User: How does this starting nanobody sit on its target, a RelE/ParE family toxin of a type II toxin-antitoxin system from Eubacteriales?

Target: MKYKLTITERAEELLDHILNYIVNQLKNPQAASNLMNEIEHIFDNLECSPEMYAYSEDIFLKSREYRKVVVPHYDYVIIFRIDDDSRTVYIVGFFHDLELYKNKL

Starting design: QLQLQESGPGLVKPSETLSLTCTVSGLIALFFLSVWGWIRQPPGKGLEWIGHIDPHGTTKYNPSLENRVTISVDTSKNQFSLKLSSVTAADTAVYYCARGSRSHRHEPEGYFDYRGQGTLVTVSS

Predicted complex (target, then binder):
Amino acid sequence: MKYKLTITERAEELLDHILNYIVNQLKNPQAASNLMNEIEHIFDNLECSPEMYAYSEDIFLKSREYRKVVVPHYDYVIIFRIDDDSRTVYIVGFFHDLELYKNKL
Amino acid sequence: QLQLQESGPGLVKPSETLSLTCTVSGLIALFFLSVWGWIRQPPGKGLEWIGHIDPHGTTKYNPSLENRVTISVDTSKNQFSLKLSSVTAADTAVYYCARGSRSHRHEPEGYFDYRGQGTLVTVSS
Repeated sequence: MKYKLTITERAEELLDHILNYIVNQLKNPQAASNLMNEIEHIFDNLECSPEMYAYSEDIFLKSREYRKVVVPHYDYVIIFRIDDDSRTVYIVGFFHDLELYKNKL
Repeated sequence: QLQLQESGPGLVKPSETLSLTCTVSGLIALFFLSVWGWIRQPPGKGLEWIGHIDPHGTTKYNPSLENRVTISVDTSKNQFSLKLSSVTAADTAVYYCARGSRSHRHEPEGYFDYRGQGTLVTVSS
């Protein structure tokens, strides 16, 4: 049984900033497509077995039950939470790995 | 905010190819997070799903049309398109482009939550 995957409006905006930079500043739409392919593979895993990814080690984020997964090869992280009652995974953010993203959630 | 606009010829001759383009306005992220589809409504009839495509080019088509339909995507222009070959009068319809959740990209028919205003295409000599 799969989980429904929902991306919050804030997460969409955060992803849009990343993709805009790659496409419009770096002039590299192929890199944006490749990044999205890796993100979609993670989404597939989240739809099947979202609990395979650990809670964030940050105490504040962990208290909200946020988990994280690192996107391979790109130094980006996806922040999400699981709602077992609705069987829904909520994607709440996309950040560069070195960024202080807890202030942006 | 998402906007979809169909464009293309409103009159197509029998046996020729119907060709439509949908221009997507809104967040770039939304383009990549969606499946993009085509539906049509013949005069006086219900909606018929034609097919849909994800941003990577993976397609799913209505089996009744799949030998005549091609849907493609151009991420550099935020556009996707429909080509329907060998048209007959039965293909006269209002054609809509539509957006759906990526979670429905593998479904046997499209589940769309937003569509454009539609464009009438008449197949006539």

Advisor: All structures and changes in binding here are computed, not measured. Numbering is sequential along each chain, with no antibody scheme.

In the binder's CDR1, L27, I28 and A29 gather around target D16, with I28 also against target L19 and N20. Binder F32 and L33 cover the target's nonpolar M36, I7 and L15. CDR2's H56 rests on target N37 and E40, while CDR3's R102 and R105 pair with target D44. Each variant is compared with the baseline, the best design so far.

User: Does I28S+A29V+H56Y bind less or more avidly than the start?

Advisor: Less avidly, by prediction. Binder I28 and A29 originally hydrogen-bond through their backbones to target D16, and H56 meets target N37 and E40. The variant cannot be placed reliably, and no single substitution can be blamed.

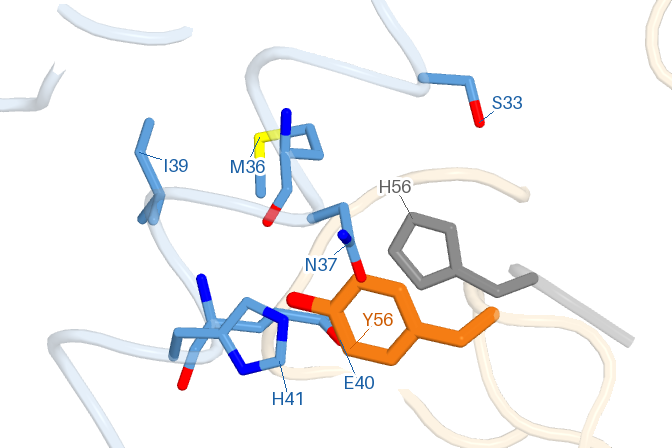
H56Y laid onto the earlier pose, with the old side chain gray, the new one orange, and target residues including M36, N37 and E40 blue. In every panel, a dashed line is a polar contact in that particular model; some don't hold up in repeat predictions, and the text doesn't count them.

User: Is L30F a better binder than the baseline?

Advisor: No, it is predicted to be poorer. In CDR1, L30 only grazes target E12. The phenylalanine variant has no dependable pose, so contacts do not explain the loss.

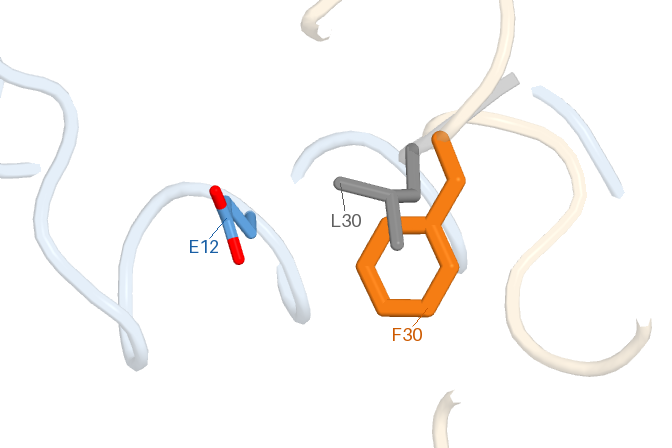
L30F beside target E12.

User: With H56S+R102W+S103K, would binding remain the same?

Advisor: No, it is expected to decrease. Binder H56 touches target N37 and E40, R102 forms salt bridges with target D44 and E47, and S103 has no lasting contact. The new arrangement is uncertain. Tryptophan cannot replace those charge pairs, which may contribute.

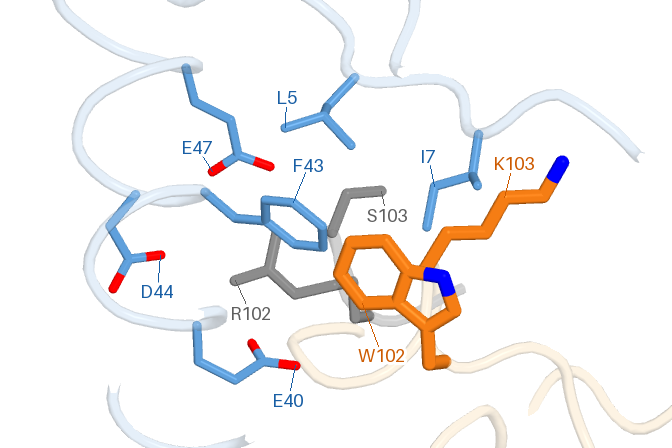
R102W+S103K near target F43, D44 and E47.

User: Does L33N bind less or more avidly?

Advisor: Less avidly, in the model. Binder L33 lies against target I7 and L15. Asparagine's placement is unresolved, but a short polar amide probably suits that hydrophobic patch poorly.

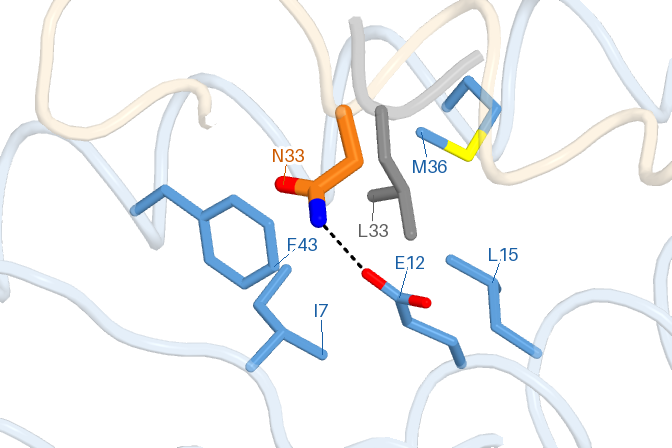
L33N with target I7, L15 and M36.

User: Does A29H make a better binder?

Advisor: No, a poorer one is predicted. Binder A29 nestles against target L15 and D16. No trustworthy pose emerges with histidine, whose polar ring may be too bulky there.

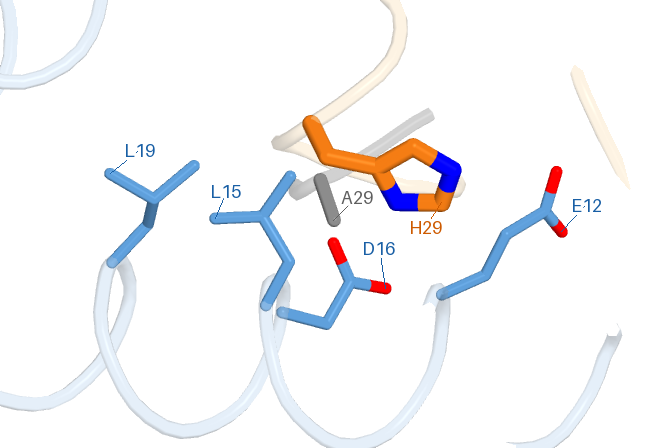
A29H with target L15, D16 and L19.

User: If L33Y were the only difference, would binding stay the same?

Advisor: No, computed binding decreases. Leucine's contacts with target I7 and L15 give way to an uncertain pose. Together with L33N, this suggests that the patch prefers a moderately sized aliphatic side chain.

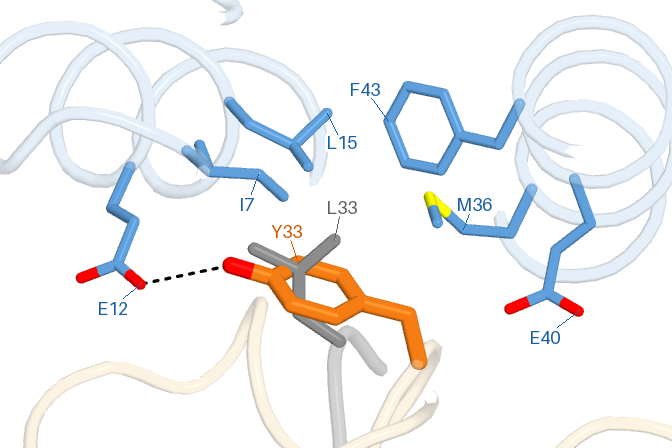
L33Y among target I7, L15, M36 and F43.

User: Does L27Y+F32Y+H56N hold the target less or more avidly?

Advisor: Less avidly, according to the prediction. In the baseline, binder L27 meets target D16, F32 meets target M36, and H56 meets target N37 and E40. Their replacements cannot be located with confidence, nor their effects separated.

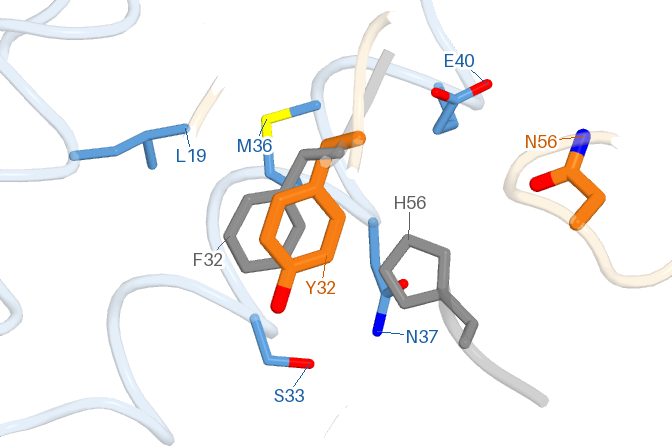
F32Y+H56N near target M36, N37 and E40.

User: Is the F32W version a better binder?

Advisor: Yes, it is predicted to be better, and it becomes the baseline. Binder W32 keeps phenylalanine's contact with target M36 and also reaches target S33. The larger ring plausibly covers more of that helix.

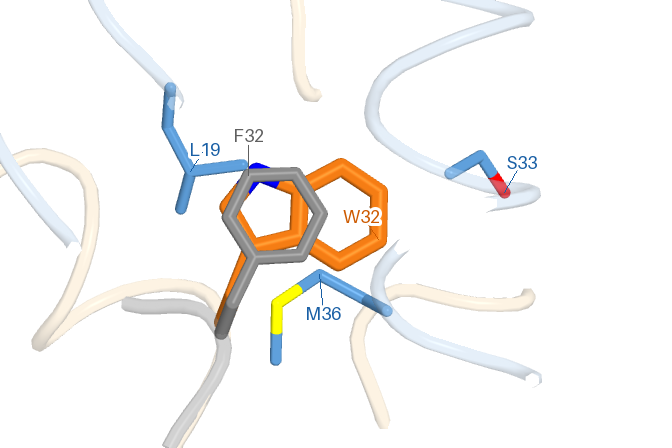
F32W with target L19, S33 and M36.

User: Would L33Q leave binding unchanged?

Advisor: No, predicted binding drops sharply. In this baseline, binder L33 touches target I7, E12 and L15, whereas the glutamine variant has no reliable placement. Again, an amide seems a poor match for a largely nonpolar surface.

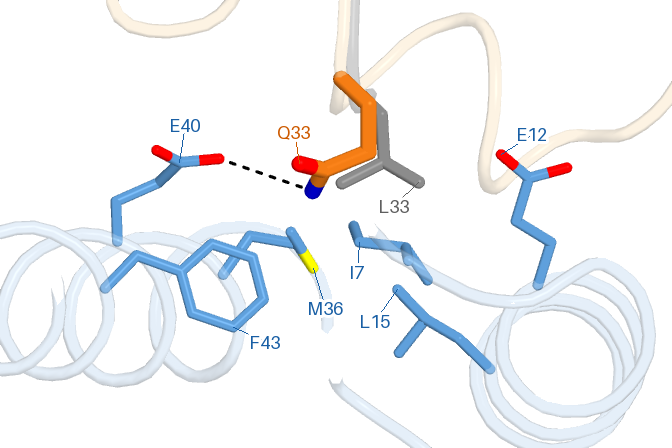
L33Q with target I7, E12 and L15.

User: Does H56Y alone bind less or more avidly?

Advisor: About equally avidly, as modelled, so H56 stays. The pose shifts, and binder residue 56 trades target N37 and E40 for target A32, S33 and M36. Binder A29 gains target E12, and W32 gains target N20 and a hydrogen bond to target D16. However, binder L27 loses target D16, and I28 loses target L19 and its backbone bond to D16. These changes may roughly cancel.

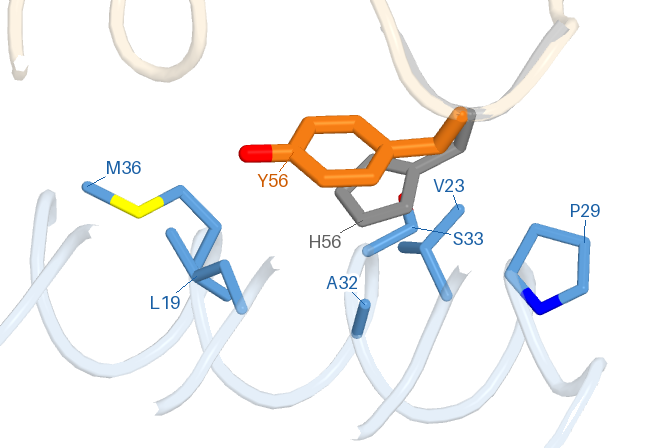
H56Y with the old binder laid onto the new pose, near target A32, S33 and M36.

User: Is Y111L a better binder than the baseline?

Advisor: No, they are predicted to be on par, and Y111 stays. Neither side chain at this CDR3 position touches the target consistently, which may be why it matters little.

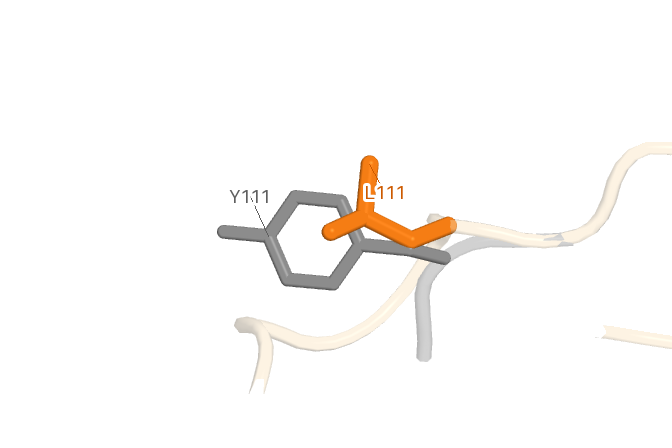
Y111L with the old binder laid onto the new pose and no target residue close enough to draw.

User: If A29V were the only difference, would binding remain the same?

Advisor: No, it is expected to increase, so V29 joins W32 in the baseline. Valine keeps alanine's contacts with target L15 and D16, including the backbone hydrogen bond, and adds target L19. The extra nonpolar contact may outweigh binder L33 losing touch with target L15.

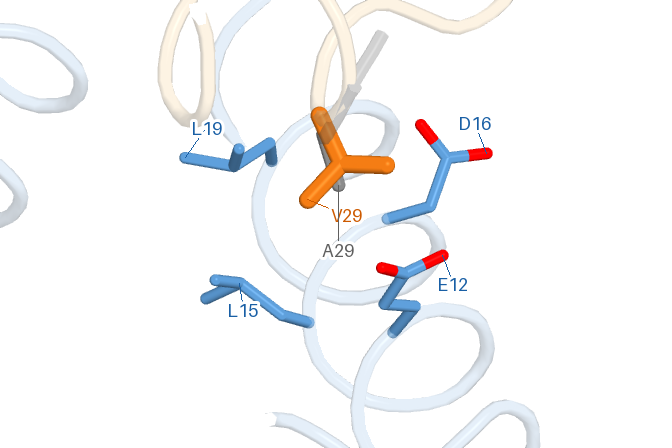
A29V with target L15, D16 and L19.

User: Does V29A+L30E+G110P bind less or more avidly?

Advisor: More avidly, by prediction, and all three substitutions carry forward. Back as alanine, binder residue 29 loses target L19, while binder L33 regains target L15. Binder L30 has no stable contact, and E30 brings a like charge near target E12, which is normally unfavorable. CDR3 residue 110 has no steady contact either way. Proline might stiffen that loop, but the contacts do not clearly explain the gain or single out a substitution.

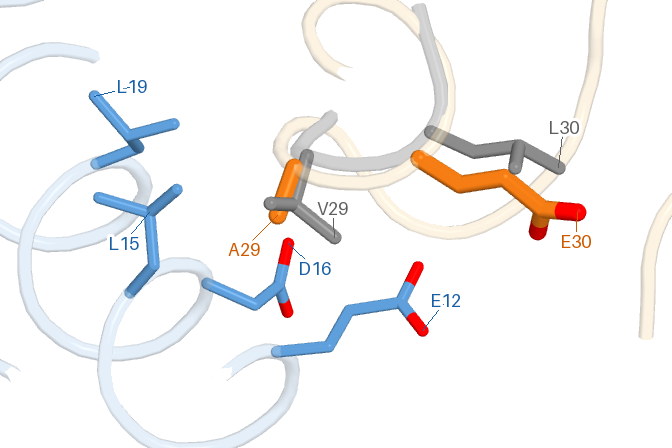
V29A+L30E near target E12, L15, D16 and L19.

User: Is L27G+W32F+H56K a better binder?

Advisor: No, it is predicted to be far poorer. Binder L27 lies on target E12 and D16, whereas glycine only brushes D16. Binder F32 still meets target S33 and M36, with a smaller ring. K56 keeps target E40 but loses histidine's contacts with target M36 and N37, including a hydrogen bond to N37. Any of these could contribute.

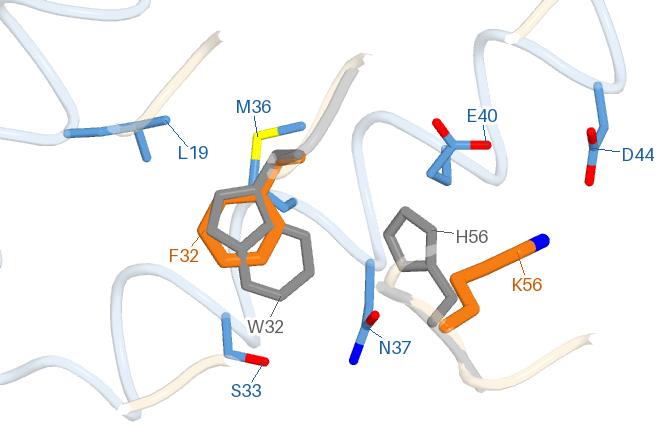
W32F+H56K with target S33, M36, N37 and E40.

User: Would binding stay the same with L27G+E30S+R102Y?

Advisor: No, modelled binding decreases. Binder G27 again barely reaches target D16, and S30 removes the like charge but only skims target E12. Y102 rests on target E40 and F43 without arginine's salt bridges to target E40, D44 and E47. Binder R105 also loses its bridge to E40, and H56 loses target M36. Lost charge pairing is a plausible cause, though it is not isolated.

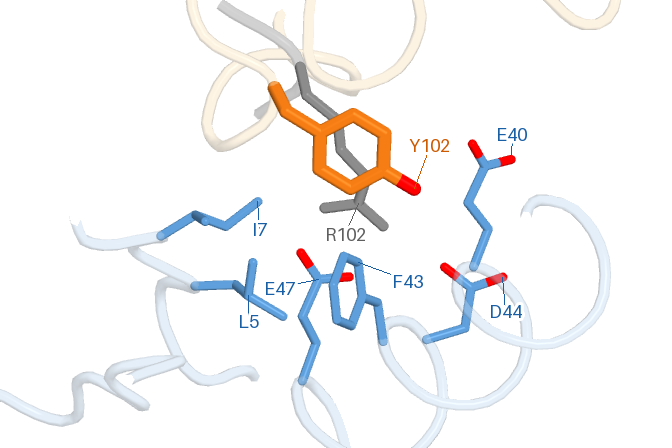
R102Y with target E40, F43, D44 and E47.

User: Does A29T bind less or more avidly?

Advisor: Far less avidly, in the prediction. Threonine still touches target L15, and hydrogen-bonds to the backbone of target E12 and D16 in place of alanine's backbone bond to D16. Binder I28 gains packing against D16, and W32 reaches target L19 and A32. However, binder L33 leaves target I7 and L15, and R102 loses its bridge to target E40. Since similarly shaped valine helps in an earlier baseline, the hydroxyl may be what unsettles the interface.

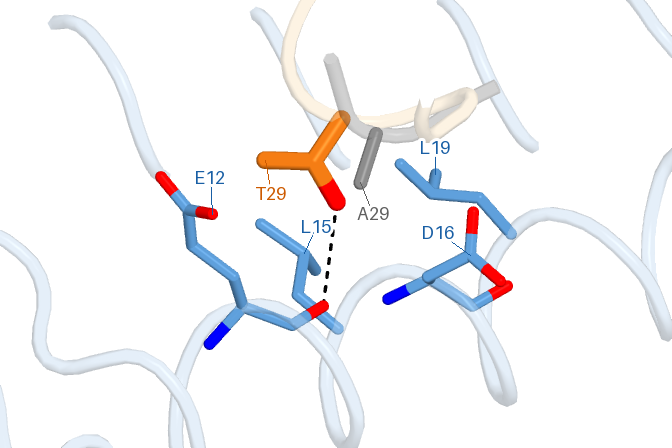
A29T with target E12, L15, D16 and L19.

User: Which design is best overall?

Advisor: The start with L30E+F32W+G110P. It is predicted to bind far better than the starting design, with a confidently modelled interface.

Final design: QLQLQESGPGLVKPSETLSLTCTVSGLIAEFWLSVWGWIRQPPGKGLEWIGHIDPHGTTKYNPSLENRVTISVDTSKNQFSLKLSSVTAADTAVYYCARGSRSHRHEPEPYFDYRGQGTLVTVSS

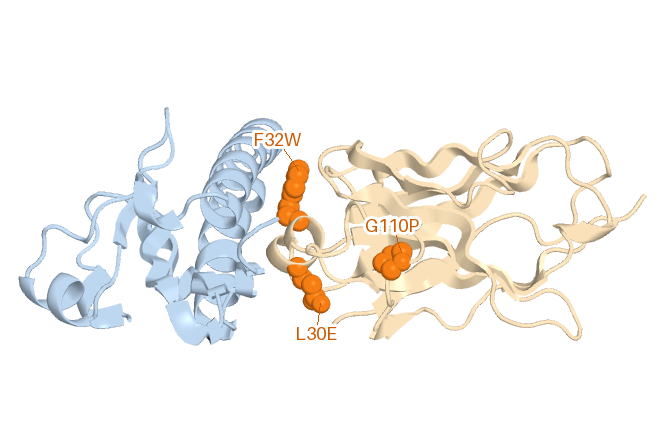
The whole final complex, with the target pale blue, the binder pale orange, and the side chains that differ from the start as orange spheres.

User: What does this target want from a binder?

Advisor: The predictions favor a largely nonpolar CDR1 against the target's helices, with the backbones of binder I28 and A29 bonded to target D16. They favor tryptophan at binder position 32, over target S33 and M36, and leucine at binder position 33, against target I7 and L15. Binder position 29 suits a small nonpolar side chain, alanine or valine.

Binder R102 and R105 complement the target's acidic E40, D44 and E47, though R105 is never varied, and support for R102 and L27 comes only from combined substitutions. Binder position 56 accepts histidine or, with a shifted pose, tyrosine. Binder E30 and P110 have no individually established benefit.

The predictions argue against asparagine, glutamine or tyrosine at binder position 33, histidine or threonine at 29 and, less certainly, removing the side chain at 27 or the positive charge at 102.